Researcher: The site on this pentapeptide repeat-containing protein from Nostoc piscinale is a run of loops where greasy side chains sit among polar groups, charges and backbone. A binder has to cover the greasy parts without leaving polar atoms buried and unpaired. Ours is a nanobody, numbered straight along its chain.

The target is: MKLPGVNLYRANLQGVNFSFADLSDVNLSEANLQKANLGYADLNNANLLGANLQNANLRGTRLNNANLRGINLENLDISSSRLNKADLSGTNLRNANLSFAELDNADLRGADLRNANLNYASLRNIKTDEKTNFEGAKIKNTSW

The starting nanobody is: EVQLVESGGGLVQAGGSLRLSCVASGIIIKNHLMAWYRQPPGNERDWVATIVYSGTSYADSVKGRFTVSRDNAKNTLYLQMNSLEPEDTATYYCWDQVRQIWGQGTLVTVSS

Modeller: Every complex here is a computed model, so the binding outcomes are predictions, not measurements. At the start, the nanobody's L33, W47, T50 and V52 cover target F134, I139 and W144 between them, while its Q97 and Q100 hydrogen-bond near target T128. Each candidate is compared with the template, the best design so far.

Researcher: Take S57M, in CDR2. The serine lies against target I139 and T142 and hydrogen-bonds to W144 and the T142 backbone. What does methionine do?

Modeller: It is expected to be a much weaker binder, and no reliable placement emerges. Methionine is longer and has no hydroxyl, so it probably gives up polar contacts while demanding more room.

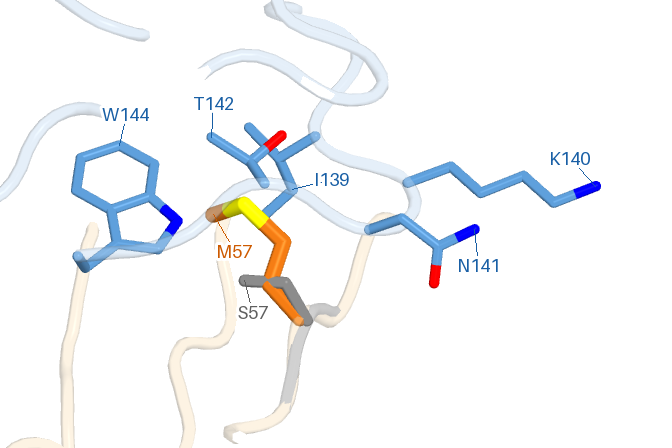
S57M laid onto the template's pose near target I139, T142 and W144, with the old side chain gray, the new one orange and target residues blue. Only one of the repeated predictions is pictured each time, with dashes for its possible hydrogen bonds; the description keeps to bonds found in a majority of the models.

Researcher: What about G55S with S57D? G55 only grazes target I139, and S57 has the contacts just described.

Modeller: The modelled interaction gets stronger, and this becomes the template. S55 hydrogen-bonds to the target's A137 backbone and rests against I139. D57 meets I139 and K140 and hydrogen-bonds to the N141 backbone. The nanobody also shifts: Y53 gains target N133, W95 gains W144 and Q97 bonds to the I126 backbone, while L33 loses F134 and W47 loses S143 and W144. Short polar side chains seem to suit this stretch of backbone, but the credit can't be divided between the mutations.

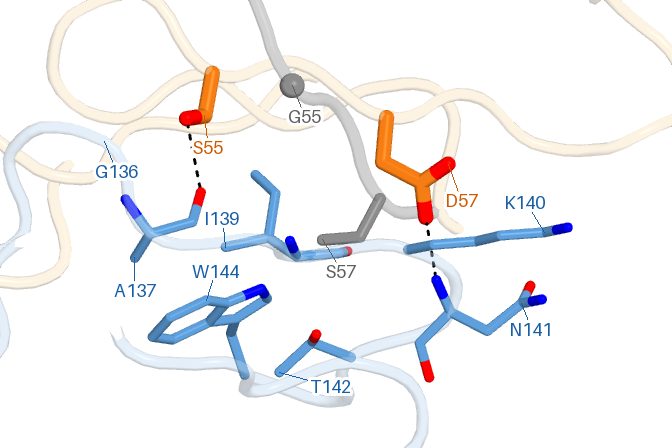
G55S and S57D beside target A137, I139, K140 and N141.

Researcher: Then V52T with W95F? V52 sits against target F134 and I139, and W95 against W144.

Modeller: The calculation strongly disfavors the pair and yields no trustworthy complex. Threonine puts a hydroxyl against two hydrophobic residues, and phenylalanine offers a smaller ring to W144. Either could be responsible.

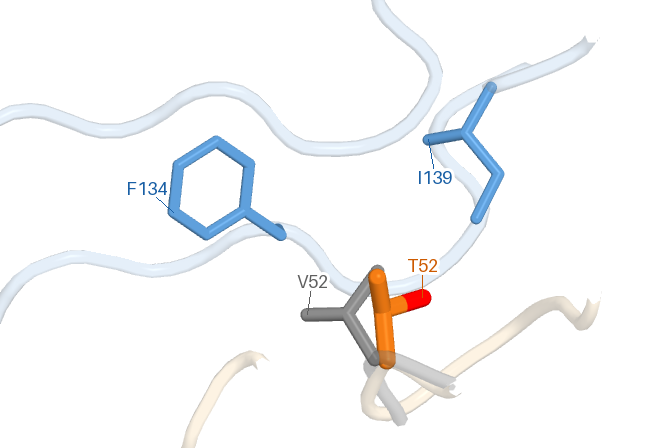
V52T laid onto the template's pose, with target F134 and I139.

Researcher: In CDR1, L33 now touches just target W144. How does L33F fare?

Modeller: It is predicted to bind far more weakly, with no convincing pose. An aromatic neighbor can suit tryptophan, but the rigid ring may be too bulky for this space.

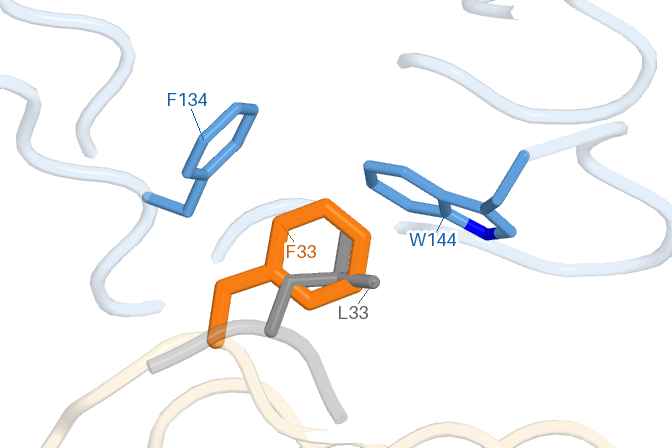
L33F with target F134 and W144.

Researcher: And S55V? That serine bonds to the target's A137 backbone and leans on I139.

Modeller: The modelled interaction gets much weaker, and the docking becomes uncertain. Valine could in principle lie against I139, but it has no hydroxyl for A137, and its branch may strain the CDR2 turn.

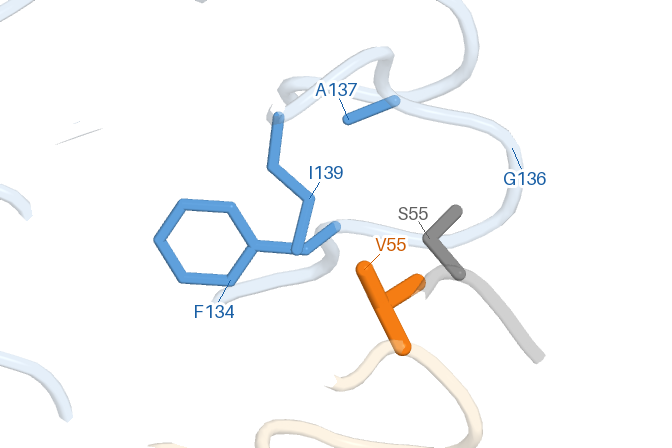
S55V near target G136, A137 and I139.

Researcher: Suppose L33F comes with Y53F. L33 contacts target W144, while Y53 lies along N133, F134 and E135 and hydrogen-bonds to N133.

Modeller: That candidate is heavily disfavored, without a dependable pose. L33F does as much alone, so we learn little about removing the tyrosine's hydroxyl.

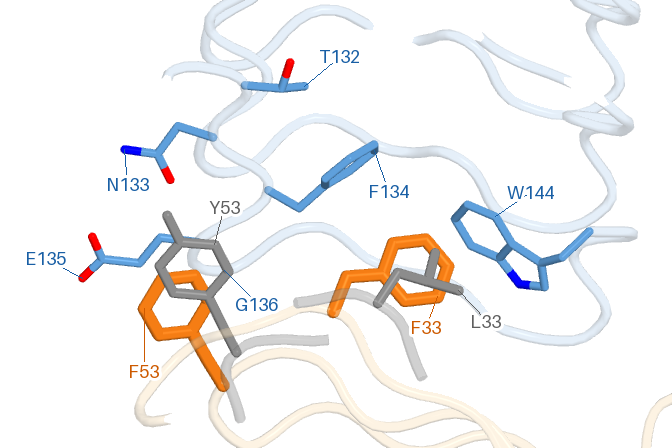
L33F and Y53F with target N133, F134, E135 and W144.

Researcher: Over in CDR3, V98 just brushes target T128 and E130. What happens with V98R?

Modeller: It is predicted to bind more tightly, so R98 joins S55 and D57 in the template. The arginine lies along target T128 and D129, hydrogen-bonding to T128 and to the D129 backbone. Its longer side chain probably covers surface that valine hardly reaches. The neighborhood is acidic, but the model shows no salt bridge.

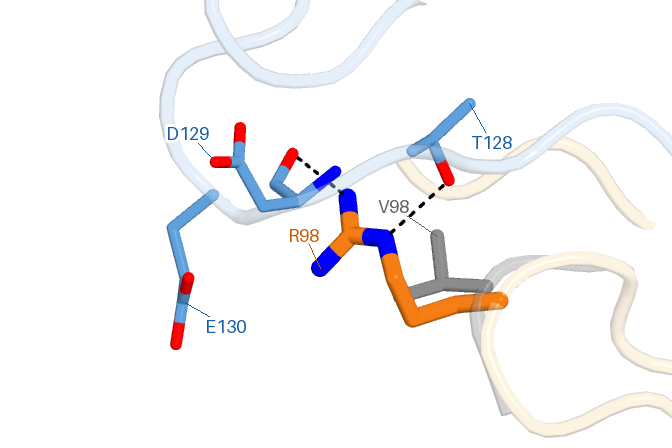
V98R beside target T128, D129 and E130.

Researcher: With arginine making those contacts to T128 and D129, how does R98H compare?

Modeller: Histidine is expected to give a weaker binder. It hydrogen-bonds to target T128 and its backbone and still touches D129, but loses the snug fit against T128 and the bond to the D129 backbone. Hydrogen bonds alone seem insufficient here, and the stiff ring may follow the surface less well.

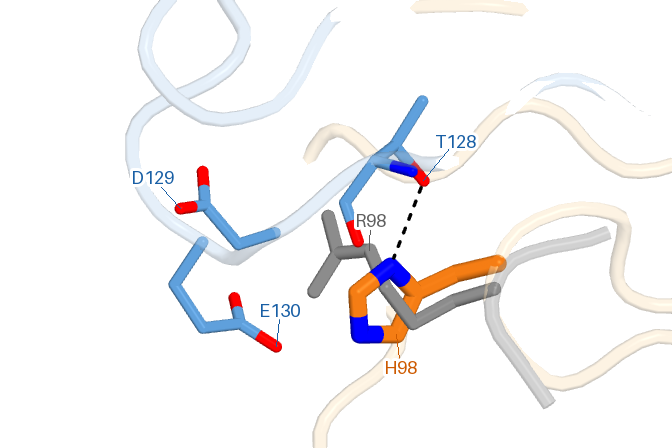
R98H beside target T128, D129 and E130.

Researcher: Back to V52, against target F134 and I139. What about V52Y?

Modeller: The calculation disfavors it by a wide margin and can't place the nanobody with confidence. Tyrosine likely overfills a space that valine fits.

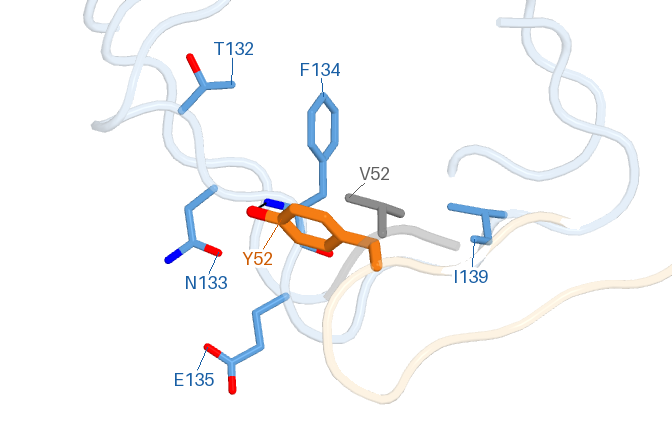
V52Y with target N133, F134, E135 and I139.

Researcher: D57 touches target I139 and K140 and bonds to the N141 backbone. Does D57L change things?

Modeller: Predicted binding is far weaker, with no settled arrangement. Leucine is shaped roughly like aspartate but can't hydrogen-bond through its side chain. Together with the methionine result, that suggests this position needs polarity, despite having I139 next door.

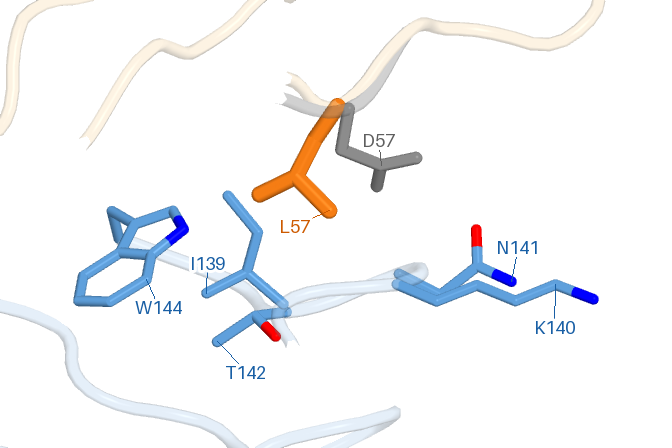
D57L laid onto the template's pose near target I139, K140 and N141.

Researcher: Consider Y53F with R98K. Y53 bonds to target N133 and lines N133 through E135, and R98 holds T128 and D129.

Modeller: These conservative mutations are expected to make a much weaker binder, and no credible complex forms. Phenylalanine lacks the hydroxyl, and lysine keeps the charge but loses arginine's flat, hydrogen-bonding tip. Neither appears alone, so the cause stays open.

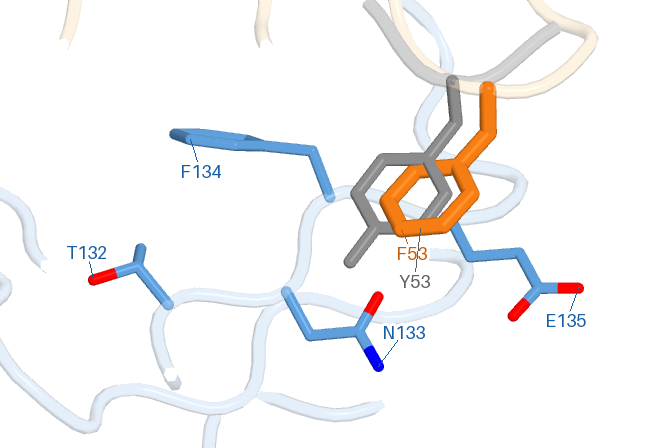
Y53F with target T132, N133, F134 and E135.

Researcher: What if R98L replaces that arginine, with its hydrogen bonds and close fit at target T128 and D129?

Modeller: The modelled interaction stays about the same, and the template keeps arginine. Leucine rests against target T128, D129 and E130 without hydrogen bonds. Elsewhere, Y53 loses its close fit to N133 and Q97 its bond to the I126 backbone. So positive charge appears dispensable. Arginine and leucine both cover T128 and D129, which valine and histidine do less fully, and that coverage may be what counts.

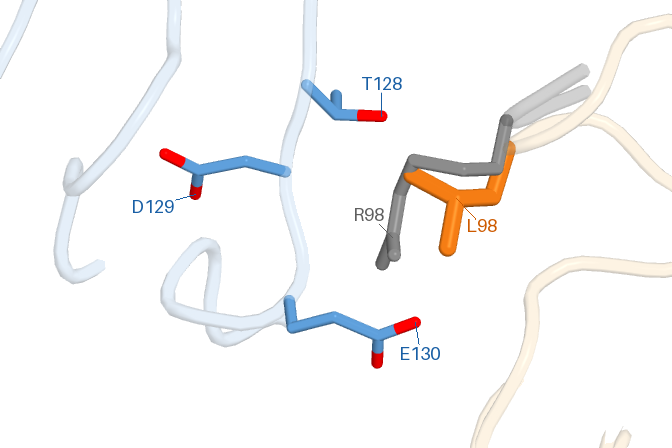
R98L beside target T128, D129 and E130.

Researcher: How about L33I, where the leucine touches target W144?

Modeller: It is predicted to bind far more tightly and becomes the template, keeping S55, D57 and R98. I33 reaches both target F134 and W144. The nanobody's V52 also gains W144, and Y53 now hydrogen-bonds to the T132 backbone. Isoleucine is the same size as leucine but branches nearer the backbone, which probably lets it and its neighbors settle against both rings. Phenylalanine's result also points to shape mattering more than bulk.

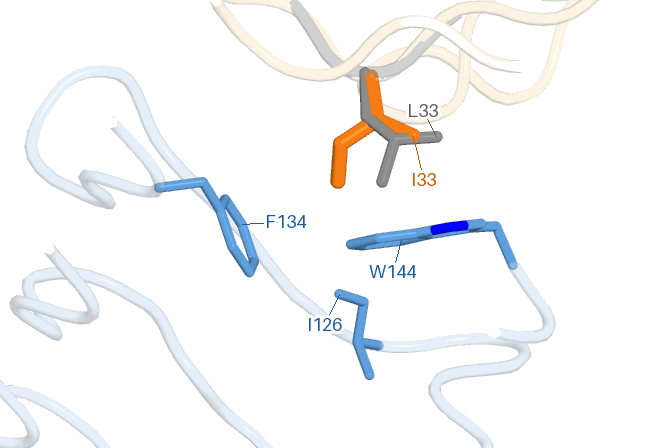
L33I with target I126, F134 and W144.

Researcher: Take T56R with D57W. T56 makes only glancing contact with target I139, while D57 meets I139, K140 and the N141 backbone.

Modeller: The modelled interaction gets far weaker, leaving the pose in doubt. Tryptophan removes the small polar group, and arginine adds positive charge near target K140. Both are plausible costs, and they can't be separated.

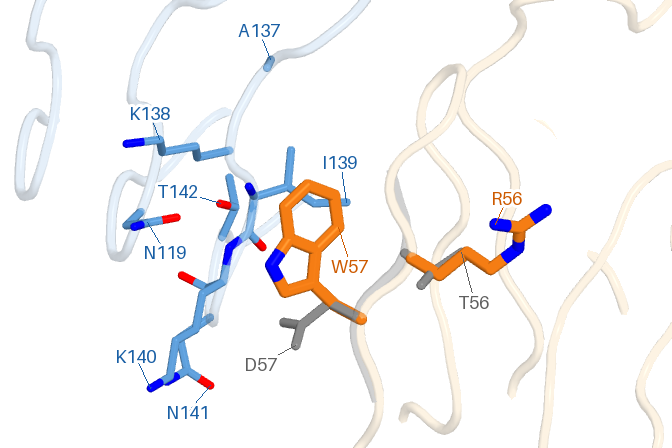
T56R and D57W laid onto the template's pose near target K138, I139, K140 and N141.

Researcher: And I33F with T56L? I33 contacts target F134 and W144, and T56 skims I139.

Modeller: The pair is sharply disfavored by the calculation, which finds no reliable fit. Phenylalanine at 33 may again crowd the rings, so this doesn't tell us whether leucine is tolerated at 56.

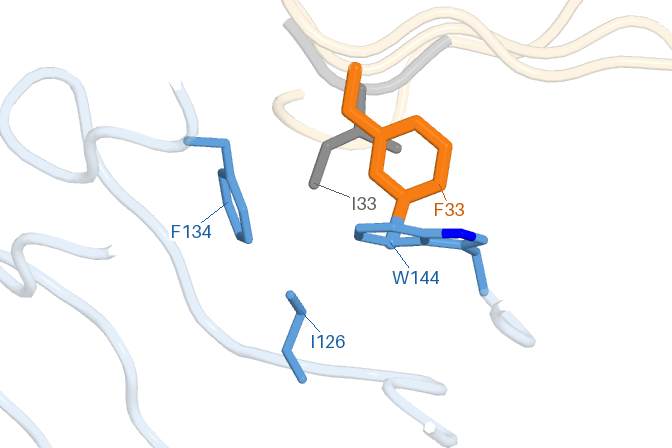
I33F with target I126, F134 and W144.

Researcher: What of Y53P with D57Y? Y53 bonds to the target's T132 backbone and lines N133 through E135, and D57 holds I139 through N141.

Modeller: Much weaker binding is predicted, with no well-defined complex. Proline removes a broad contact surface and constrains the loop, while tyrosine puts a large ring in place of a short acid. Either or both could explain it.

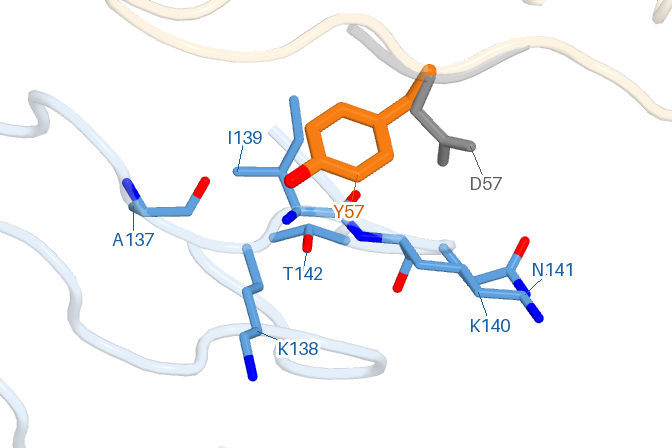
D57Y laid onto the template's pose near target I139, K140 and N141.

Researcher: V52 now touches target F134, I139 and W144. What does V52P do?

Modeller: It is expected to be a far weaker binder, and its position on the target is unresolved. Proline is close to valine in size, but it lacks a backbone NH and may distort the start of CDR2.

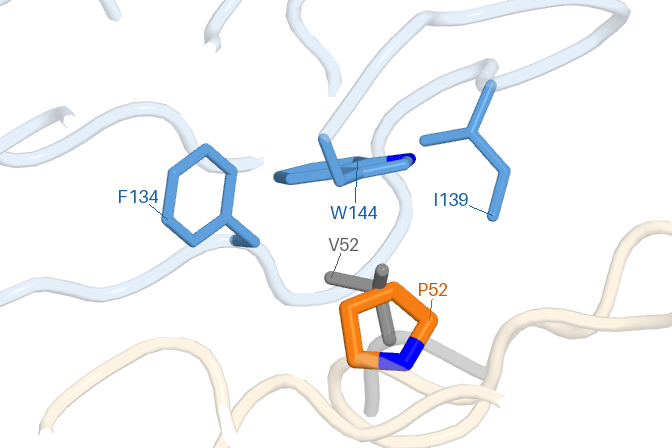
V52P with target F134, I139 and W144.

Researcher: Which design comes out best overall?

Modeller: The one carrying L33I, G55S, S57D and V98R. It is predicted to bind far more tightly than the start, with a confidently modelled interface.

Its sequence is: EVQLVESGGGLVQAGGSLRLSCVASGIIIKNHIMAWYRQPPGNERDWVATIVYSSTDYADSVKGRFTVSRDNAKNTLYLQMNSLEPEDTATYYCWDQRRQIWGQGTLVTVSS

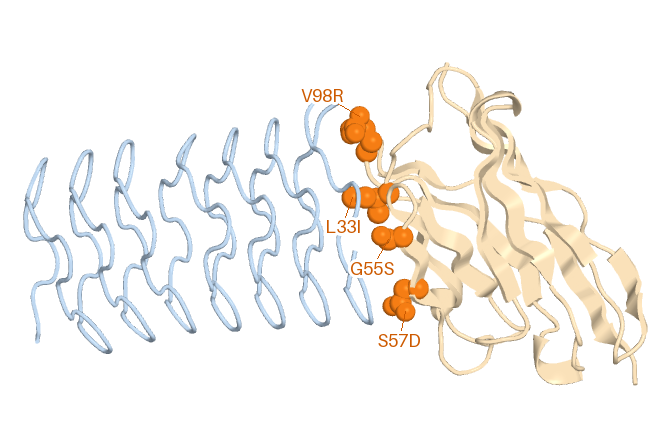
The whole final complex, with the target pale blue, the nanobody pale orange and side chains that differ from the start as orange spheres.

Researcher: So what does this target want from a binder?

Modeller: The predictions favor a closely fitted hydrophobic center over target F134, I139 and W144. That means compact, branched side chains on the nanobody, isoleucine at 33 and valine at 52, with T50 and W95 also against W144. Around it they favor polar contacts, often to target backbone: S55 to A137, D57 to N141, Y53 to T132, Q97 to I126 and T128, and S54 to E135. Position 98 seems to need a side chain that covers target T128 and D129, with arginine and leucine about equal and histidine behind.

They argue against aromatic bulk at 33 or 52, proline at 52, and hydrophobic replacements for the small polar residues at 55 and 57. Y53 and W95 are sensible to keep, though they only ever change alongside another mutation, so their individual importance is uncertain.